Biochemist: The target is a DUF721 domain-containing protein from Bacteroidales: MRRQNTESIGAVITQFLREQGLEKPFLEHKVVEAWPRLLGTTVAHYTGKMEVRNGVLYVQIRSAALRSELFLCRFKLVEKLNAEVGAEVLTDIRLL
The starting binder is an antibody Fv, heavy chain then light chain, each numbered sequentially from its first residue: VH: QVQLLQSGAELVRPGSSVKISCKASGYTFTSNNMHWVKQRPGQGLEWIGQINPKSGYIHYNGNFRDKATLTADKSSSTAYMHLSSLTSEDSAVYFCARLSEKYDSFDYWGQGTLVTVSA VL: DIQMTQSPASLSVSVGETVTITCRASENILIGAIWYQQKQGKSPQLLVYAISNLADGVPSRFSGSGSGTQYSLKINSLQSEDFGSYYCQHYLFSEATFGAGTKLEIK

Structure prediction before any mutation:
């Protein structure tokens, strides 16, 4: 029941976004929304502006220590963010 | 003040299913994710999955993706876990636990629900 | 993905002694370890979060420490109400992983 309704609405929305050239910006926004969910409240507290450009997520991190720790696992972050969104949106993360 | 009250013990046969409830009180139910944890007799803690009652976001431990189904009812402030196709390996105490918004840790736990799967 | 290896599995000690329980993560963990106490027949209770912060109502004889892959819970001057099991936990990427636990028995 829910699956049938979701698939119908989802297919219409996806096709509309694709036809309007908006699928990519939509998926990029979903990546930004997934960040605090995956990394938790502490990391979210230190996270500033985020932007996806040309497959790269640019993220302001207001703690140098946290920035260094995130850099060490950035490709795991790419994998987790892409998996959460269900698409290969990112190829890299740049921590600012 | 914060309380998570779980449904009572279940004695069930193999191949059947069970639905465990976790009623929250003393806080705004939709402000915190609810997690579920399994503990087999004499064993440690095993994480099952979580649900965000506000958004409906759900994430499962892969080992439980085909076993457990999590739901939440905002109107009754109750989280549910449905366990299907039960075997003796599912005999355990099951806990619900609230994720703290501030500390990324389980700050309140239900009292546990014993499920016994017996032929 | 990340495994939490906890030791010892069990420990018999007397009231008044000091104990240390360790937890090793298979990789560096970003936020650090969380610790729970489970008294026999009861549900777990939060003891320490974010490495070293005591949850409300936890006695000061408990302390957490660690960095990188190595984390510890220390109990100074053990009391009779401290017996039970202790679990470390890692929480990241919307997933939780528990250590296998340490059963603390009081002689």
């Amino acid at each position: 029941m829910r699956r049938q309704n979701t698939e119908s609405i989802g297919a219409v929305i996806t096709q509309f976004l694709r036809e309007q050239g908006l699928e990519k910006p939509f998926l990029e926004h979903k990546v930004v929304e997934a960040w605090p969910r995956l990394l938790g409240t502490t990391v979210a507290h230190y996270t500033g502006k985020m932007e996806v450009r040309n497959g790269v997520l640019y993220v302001q991190i207001r703690s140098a220590a946290l920035r260094s720790e995130l850099f060490l696992c950035r490709f795991k972050l790419v994998e987790k963010l892409n998996a959460e969104v269900g698409a290969e949106v990112l190829t890299d993360i740049r921590l600012l | 003040q914060v309380q998570l009250l779980q449904s009572g013990a279940e004695l069930v046969r193999p191949g059947s299913s069970v639905k465990i409830s976790c009623k929250a009180s003393g806080y705004t139910f939709t402000s915190n994710n609810m997690h579920w944890v399994k503990q087999r007799p004499g064993q440690g803690l095993e994480w099952i999955g979580q649900i965000n009652p506000k958004s409906g976001y759900i994430h499962y431990n892969g080992n439980f993706r085909d076993k457990a189904t999590l739901t939440a009812d905002k109107s009754s402030s109750t989280a549910y876990m449905h366990l299907s196709s039960l075997t003796s390996e599912d005999s355990a105490v099951y806990f619900c636990a609230r994720l703290s918004e501030k500390y990324d840790s389980f700050d309140y736990w239900g009292q546990g629900t014993l499920v016994t799967v017996s032929a | 993905d990340i495994q939490m290896t906890q030791s010892p599995a069990s420990l018999s000690v007397s009231v008044g002694e000091t104990v240390t329980i360790t937890c090793r993560a298979s990789e560096n963990i970003l936020i650090g370890a969380i610790w729970y106490q489970q008294k026999q027949g009861k549900s777990p209770q939060l003891l320490v979060y974010a490495i070293s912060n005591l949850a409300d109502g936890v006695p000061s004889r408990f302390s957490g420490s660690g960095s990188g892959t190595q984390y510890s819970l220390k109990i100074n001057s053990l009391q009779s109400e401290d017996f039970g099991s202790y679990y470390c936990q890692h929480y990241l990427f919307s997933e939780a992983t528990f250590g296998a636990g340490t059963k603390l028995e009081i002689k």

Structural biologist: Everything I say about structure or binding comes from a structure prediction model and its interface score; no experiment has confirmed any of it.

Biochemist: Step one is heavy-chain Asp104→Pro, in CDR-H3. Does this mutation strengthen or weaken the complex with the target?

Structural biologist: It weakens it, by a large predicted margin, so the working design is unchanged. Asp104 lies against target Gly40 and hydrogen-bonds to both the side chain and the backbone of target Thr41. The model finds no reliable placement for the variant. A likely reason is that proline's side chain cannot form hydrogen bonds.

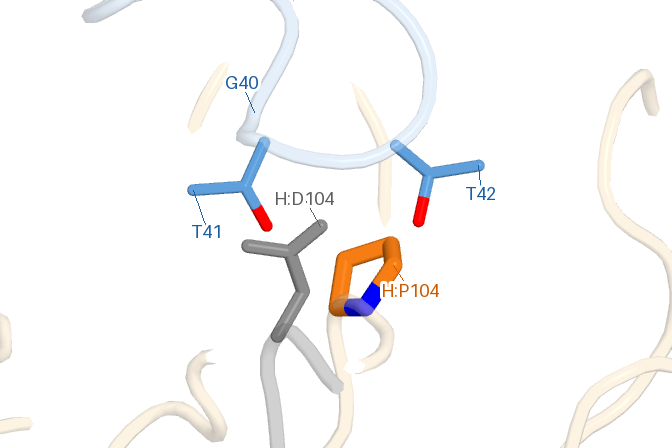
Close-up of heavy-chain Asp104→Pro near target Gly40, Thr41 and Thr42, with the old side chain gray, the new one orange and the target's residues blue. The close-ups each come from a single predicted structure, whose polar contacts are dashed; the text counts only contacts that most of the models share.

Biochemist: Next is light-chain Ser94→Asp, in CDR-L3. What does it do to the strength of the complex?

Structural biologist: It weakens it severely, according to the prediction, and the mutation is dropped. The Ser94 side chain hydrogen-bonds to the backbone of target Arg37. With aspartate, the pose is too uncertain to read. Perhaps a larger, charged group fits poorly where a small one sat.

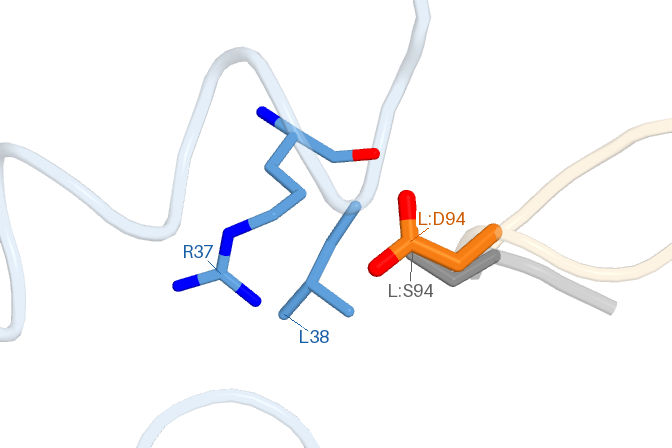
Close-up of light-chain Ser94→Asp near target Arg37 and Leu38.

Biochemist: Then light-chain Phe93→Leu, the neighbouring CDR-L3 residue. Does the binder become less sticky toward the target?

Structural biologist: Yes, much less sticky in the model, so Phe93 stays. Its ring covers target Leu38, Leu39, Lys76, Leu77 and Lys80, while its backbone pairs with that of target Leu38. Leucine is also greasy, but it is smaller and has no aromatic ring, which may leave this broad patch poorly covered. The variant's own contacts cannot be read with confidence.

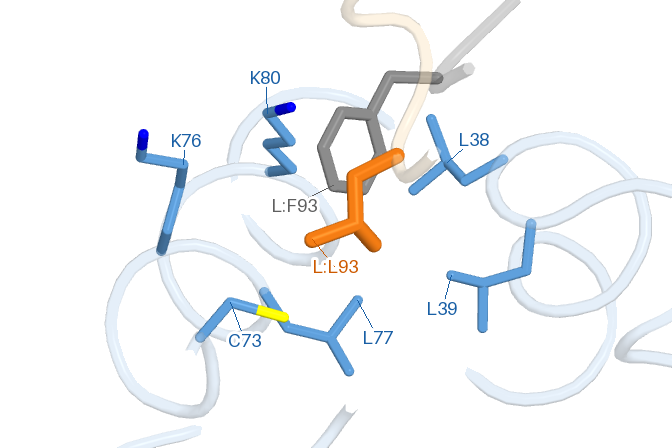
Close-up of light-chain Phe93→Leu near target Leu38, Leu39, Cys73, Lys76, Leu77 and Lys80.

Biochemist: For my report I need a short answer: what is the expected effect of light-chain Leu30→Arg, in CDR-L1, on binding?

Structural biologist: It is expected to diminish binding strongly, and the working design stands. Leu30 nestles against target Leu66, Glu69 and Leu70. Arginine could in principle attract Glu69, yet the model reaches no dependable pose. The probable cost is putting a charge where a greasy side chain met two leucines.

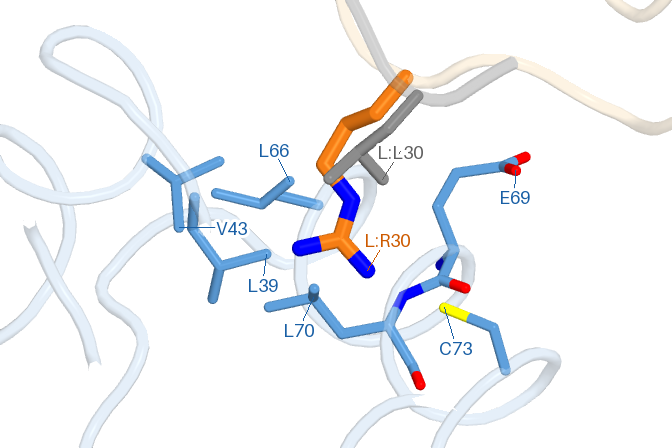
Close-up of light-chain Leu30→Arg, laid onto the earlier design's pose, near target Leu39, Val43, Leu66, Glu69, Leu70 and Cys73.

Biochemist: The next step combines three mutations: heavy-chain Tyr57→His in CDR-H2, heavy-chain Lys102→Gly in CDR-H3 and light-chain Glu27→Leu in CDR-L1. Would the complex with the target be more or less stable?

Structural biologist: Less stable, the model predicts, and none of the three is kept. Tyr57 rests on target Arg37 and Glu84 and hydrogen-bonds to Glu84. Lys102 only grazes target Thr41. Glu27 forms a salt bridge with target Lys76, which leucine, having no charge, cannot replace. That loss may contribute, but the three changes cannot be separated, and the new pose is unclear.

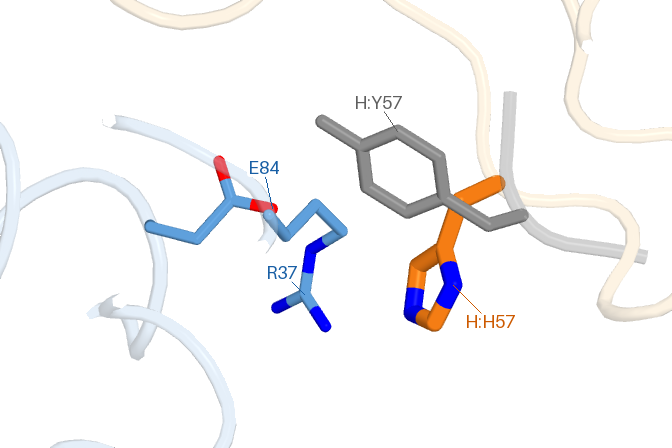
Close-up of heavy-chain Tyr57→His near target Arg37 and Glu84.

Biochemist: Back to light-chain position 30, now Leu30→Gln. Does it strengthen or weaken the complex?

Structural biologist: It weakens it, again by a large predicted margin, and Leu30 remains. Glutamine is uncharged, so charge alone cannot explain the trouble at this position. Polarity is the likelier common factor, since Leu30 sits against target Leu66 and Leu70. No trustworthy pose shows what glutamine does instead.

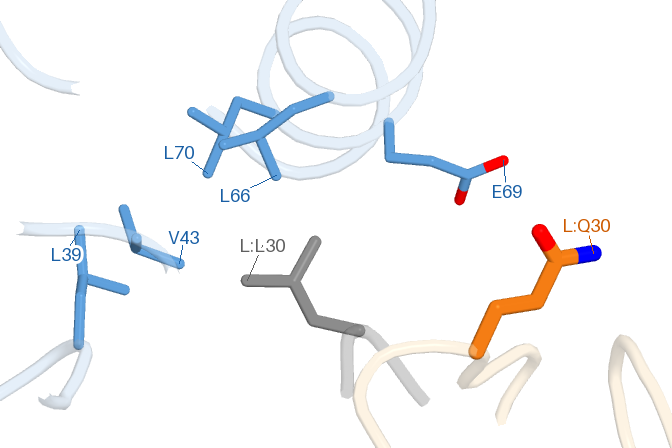
Close-up of light-chain Leu30→Gln, laid onto the earlier design's pose, near target Leu39, Val43, Leu66, Glu69 and Leu70.

Biochemist: What does heavy-chain Tyr57→Ser, on its own, do to the strength of the complex?

Structural biologist: It weakens it in the prediction, so Tyr57 is retained. Serine keeps a hydroxyl but loses the ring, and it holds no lasting contact with the target. The packing on target Arg37 and Glu84 goes, as does the hydrogen bond to Glu84. Serine is probably too small to do tyrosine's job.

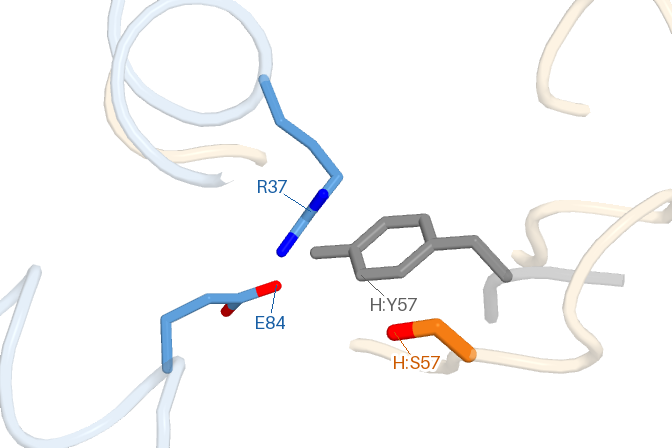
Close-up of heavy-chain Tyr57→Ser near target Arg37 and Glu84.

Biochemist: Now three light-chain mutations together: Leu30→Tyr in CDR-L1, with Leu92→Phe and Phe93→Asp in CDR-L3. With this variant, does the binder become less sticky toward the target?

Structural biologist: Yes, far less sticky by prediction, and the working design keeps all three original residues. Leu30 touches target Leu66, Glu69 and Leu70; Leu92 touches target Leu39; Phe93 covers the wider patch from Leu38 to Lys80. Aspartate at 93 gives up the aromatic surface, a plausible contributor, though the blame cannot be divided. The model settles on no clear pose.

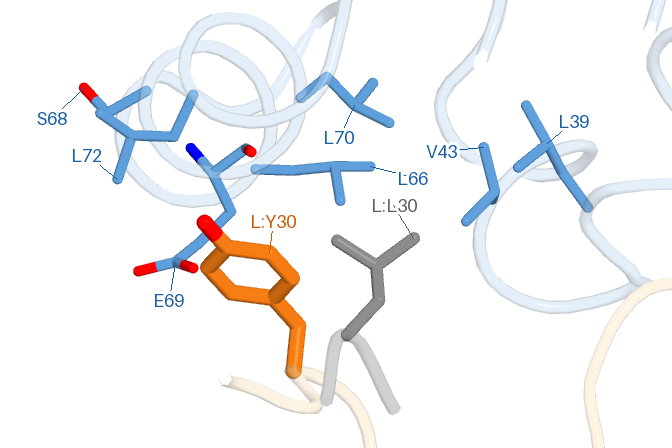
Close-up of light-chain Leu30→Tyr, laid onto the earlier design's pose, near target Leu39, Val43, Leu66, Ser68, Glu69, Leu70 and Leu72.

Biochemist: A short answer again: what is the expected effect of heavy-chain Tyr103→Thr, in CDR-H3, on binding?

Structural biologist: It is expected to have no real effect, and the mutation is not carried forward. Tyr103 merely brushes target Thr41, and threonine makes no stable contact at all. With so little contact to begin with, there was probably little to lose.

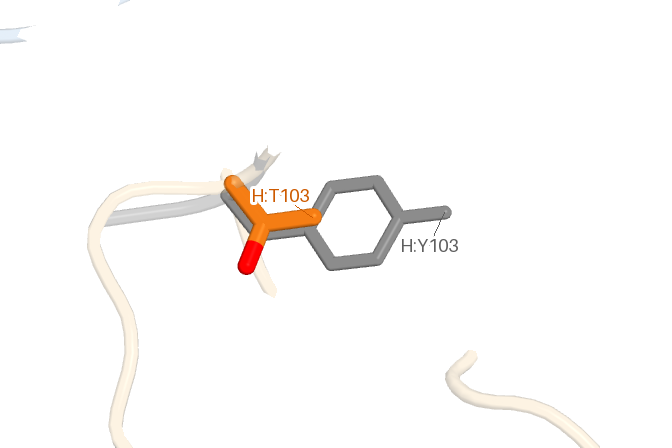
Close-up of heavy-chain Tyr103→Thr, with no target residue close enough to be drawn.

Biochemist: If light-chain Phe93→Trp went into the binder, would the complex be more or less stable?

Structural biologist: More stable, the model predicts, and Trp93 joins the working design. Tryptophan keeps the backbone pairing with target Leu38 and still covers target Leu39, Lys76, Leu77 and Lys80. Elsewhere, heavy-chain Asp104 gains a hydrogen bond to target Thr42, and light-chain Asn28 gains one to target Glu69. The larger aromatic surface probably suits this patch of leucines and lysine side chains.

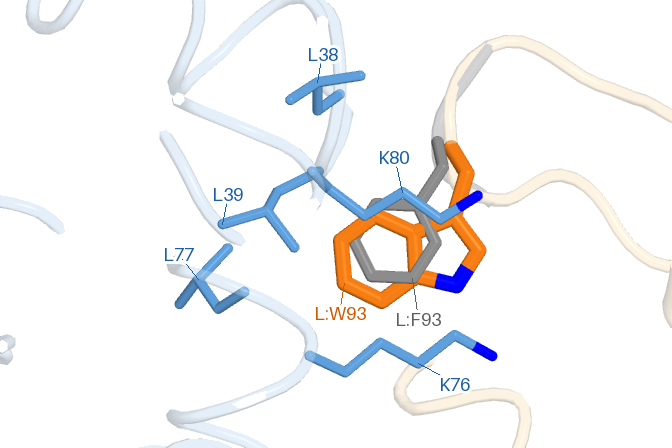
Close-up of light-chain Phe93→Trp near target Leu38, Leu39, Lys76, Leu77 and Lys80.

Biochemist: With Trp93 in place, take heavy-chain Lys102→Tyr. Does it strengthen or weaken the complex?

Structural biologist: It does neither to any notable degree in the prediction, so Lys102 stays for now. Lysine skims target Thr41 and Thr42, whereas Tyr102 forms a hydrogen bond from its backbone to Thr42. Meanwhile light-chain Asn28 loses its hydrogen bond to target Glu69. The gain and the loss may roughly cancel.

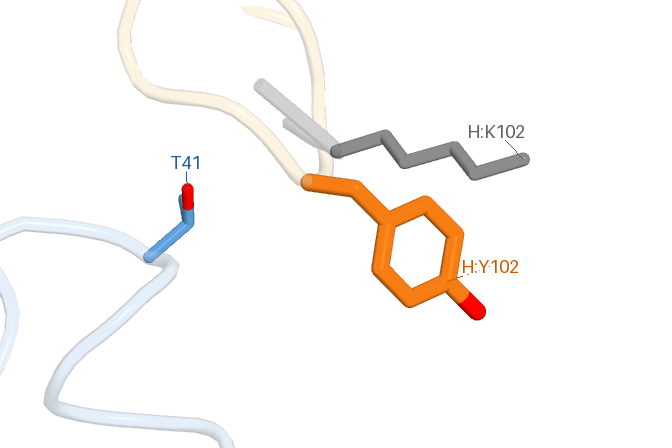
Close-up of heavy-chain Lys102→Tyr near target Thr41.

Biochemist: What does light-chain Ser94→Leu do to the strength of the complex?

Structural biologist: It weakens it, by prediction, and Ser94 remains. Leucine packs on target Arg37 and Leu38, but the serine's hydrogen bond to the Arg37 backbone disappears. The added greasy contact apparently does not compensate, perhaps because the side chain is too bulky here.

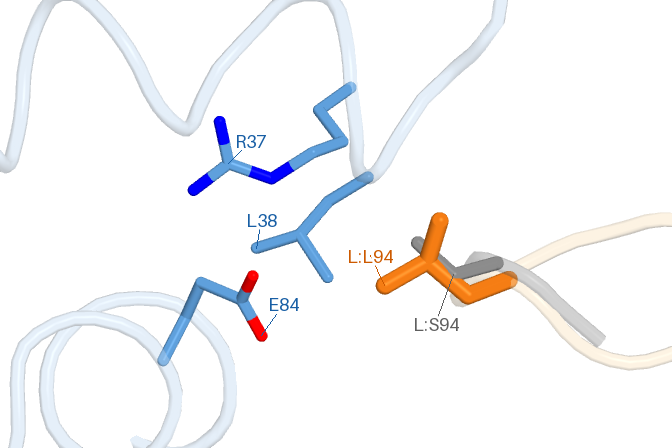
Close-up of light-chain Ser94→Leu near target Arg37, Leu38 and Glu84.

Biochemist: Another combination: heavy-chain Tyr57→Asn, light-chain Asn28→Glu and light-chain Ser94→Lys. Does the binder become less sticky toward the target?

Structural biologist: Yes, much less sticky in the model, and all three are discarded. Tyr57 supplies its contacts with target Arg37 and Glu84, Asn28 its hydrogen bond to target Glu69, and Ser94 its hydrogen bond to the Arg37 backbone. Glutamate at 28 would place negative charge near negative Glu69, one possible source of harm. The step cannot isolate it, and the pose is unresolved.

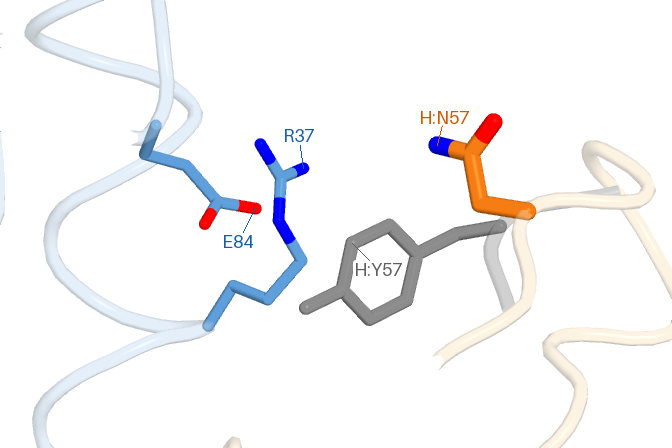
Close-up of heavy-chain Tyr57→Asn, laid onto the earlier design's pose, near target Arg37 and Glu84.

Biochemist: For the report, what is the expected effect on binding of heavy-chain Ser100→Gln in CDR-H3, together with light-chain Leu30→Tyr and Leu92→Tyr?

Structural biologist: The three are expected to diminish binding greatly, so the working design does not change. Ser100 has only a marginal contact with target Thr41. Leu30 packs on target Glu69 and Leu70, and Leu92 on target Leu39. Replacing two compact greasy residues with larger, partly polar ones may spoil the fit, but no confident pose shows which change matters most.

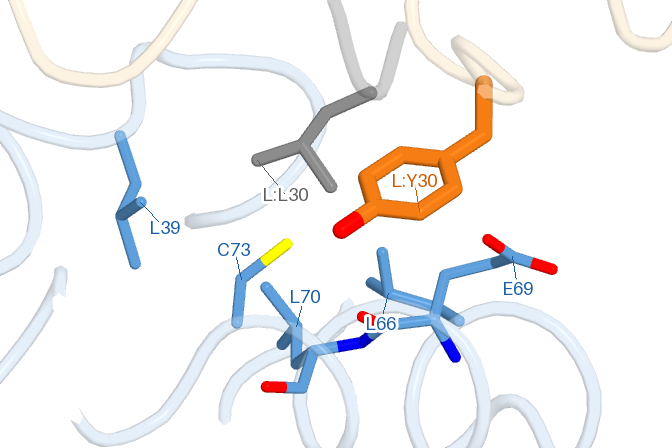
Close-up of light-chain Leu30→Tyr near target Leu39, Leu66, Glu69, Leu70 and Cys73.

Biochemist: Suppose heavy-chain Tyr57→Trp, heavy-chain Lys102→Tyr and light-chain Ser94→Ala went in together. Would the complex be more or less stable?

Structural biologist: More stable, according to the model, and all three enter the working design. Trp57 still packs on target Arg37 and hydrogen-bonds to target Glu84. Tyr102 makes a backbone hydrogen bond to target Thr42 and packs on target His45. Ala94 gives up serine's side-chain hydrogen bond, but its backbone pairs with that of target Leu38. Heavy-chain Asp104 also adds a backbone hydrogen bond to Thr41. Extra aromatic surface may help, though the credit belongs to the set.

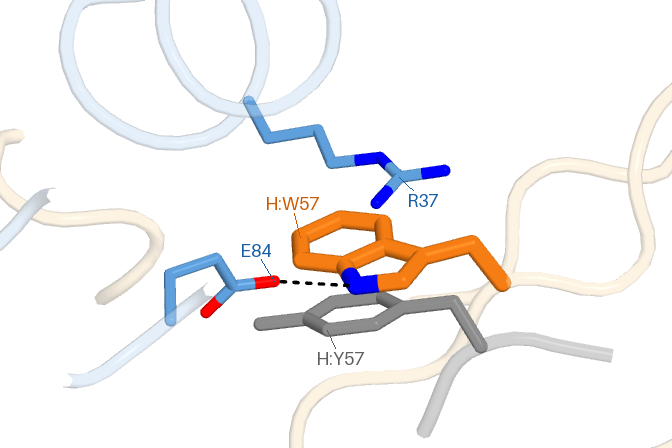
Close-up of heavy-chain Tyr57→Trp near target Arg37 and Glu84.

Biochemist: In this new background, does light-chain Trp93→Phe strengthen or weaken the complex?

Structural biologist: It weakens it in the prediction, so Trp93 stays. Phenylalanine keeps the backbone pairing with target Leu38 and most of the packing, but no longer packs on Leu38's side. The backbone hydrogen bonds from heavy-chain Tyr102 to target Thr42 and from Asp104 to Thr41 also vanish. As before, the larger aromatic seems to suit this patch better.

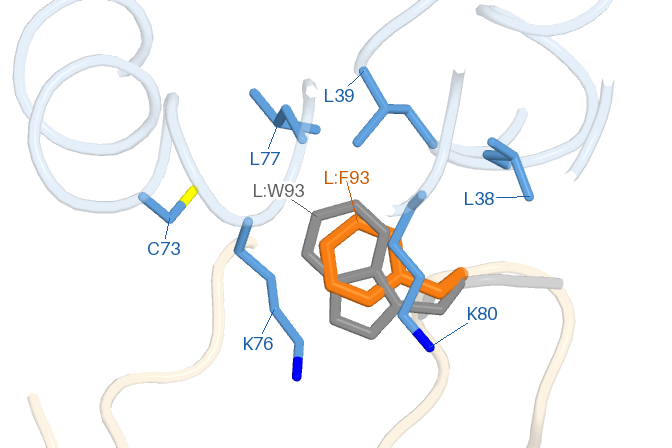
Close-up of light-chain Trp93→Phe near target Leu38, Leu39, Cys73, Lys76, Leu77 and Lys80.

Biochemist: What does heavy-chain Tyr103→His do to the strength of the complex?

Structural biologist: Nothing notable, by prediction, and Tyr103 is kept. Histidine has the same fleeting contact with target Thr41 and Thr42 as tyrosine. The backbone hydrogen bonds from Tyr102 and Asp104 are lost here too, yet the predicted strength hardly moves, which the contacts do not explain.

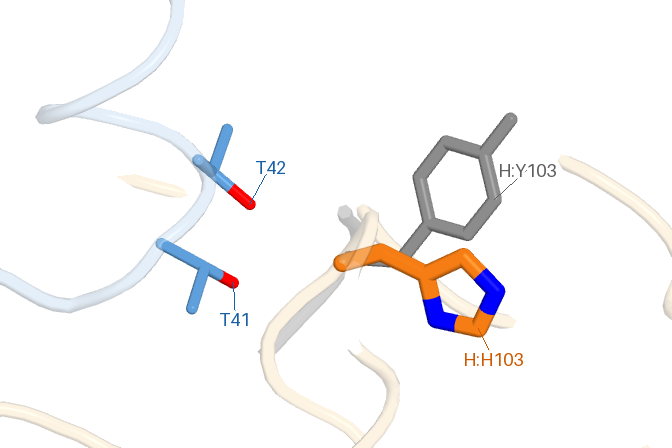
Close-up of heavy-chain Tyr103→His near target Thr41 and Thr42.

Biochemist: And heavy-chain Tyr103→Arg: does the binder become less sticky toward the target?

Structural biologist: No, it becomes stickier in the model, and Arg103 is carried forward. Its backbone hydrogen-bonds to target Thr41, and heavy-chain Leu99 now packs on Thr41. In exchange, the backbone hydrogen bonds from heavy-chain Glu101 to Thr41 and from light-chain Ala94 to target Leu38 are lost. With gains and losses mixed, the contacts give no clear reason for the improvement.

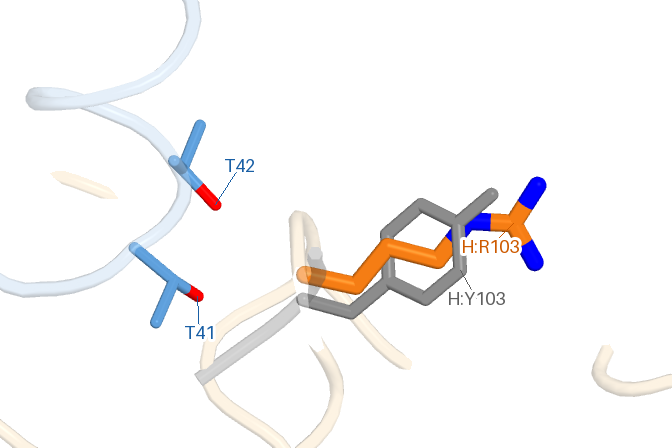
Close-up of heavy-chain Tyr103→Arg near target Thr41 and Thr42.

Biochemist: Which design comes out best overall?

Structural biologist: The one carrying heavy-chain Trp57, Tyr102 and Arg103 with light-chain Trp93 and Ala94. It is predicted to bind far more strongly than the start: VH: QVQLLQSGAELVRPGSSVKISCKASGYTFTSNNMHWVKQRPGQGLEWIGQINPKSGWIHYNGNFRDKATLTADKSSSTAYMHLSSLTSEDSAVYFCARLSEYRDSFDYWGQGTLVTVSA VL: DIQMTQSPASLSVSVGETVTITCRASENILIGAIWYQQKQGKSPQLLVYAISNLADGVPSRFSGSGSGTQYSLKINSLQSEDFGSYYCQHYLWAEATFGAGTKLEIK

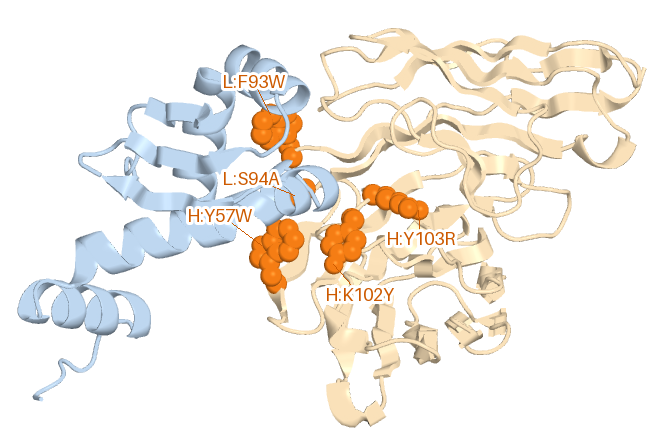
The whole final complex, with the target pale blue, the binder pale orange and the side chains that differ from the start as orange spheres.

Biochemist: So what does this target want from a binder?

Structural biologist: The predictions favor a large aromatic at light-chain 93, over target Leu38, Leu39, Lys76, Leu77 and Lys80. Tryptophan beats phenylalanine in both backgrounds, and leucine fares badly. At light-chain 30 they favor keeping leucine against target Glu69 and Leu70: arginine and glutamine each fail alone, and tyrosine fails only in combinations, so the case against it is less certain.

At heavy-chain 57, a large aromatic that reaches target Arg37 and Glu84 looks best. Serine is too little; tryptophan appears only in a successful trio. At light-chain 94, small seems safer: aspartate and leucine both hurt, while alanine is tolerated within that same trio.

Heavy-chain Asp104 is worth keeping for its hydrogen bonds to target Thr41 and Thr42, and proline there should be avoided. Light-chain Glu27 pairs sensibly with target Lys76, though its value was never tested alone. Heavy-chain 103 is permissive, with arginine favored for reasons that remain unclear. Tyrosine at heavy-chain 102 is neutral alone and acceptable in the trio.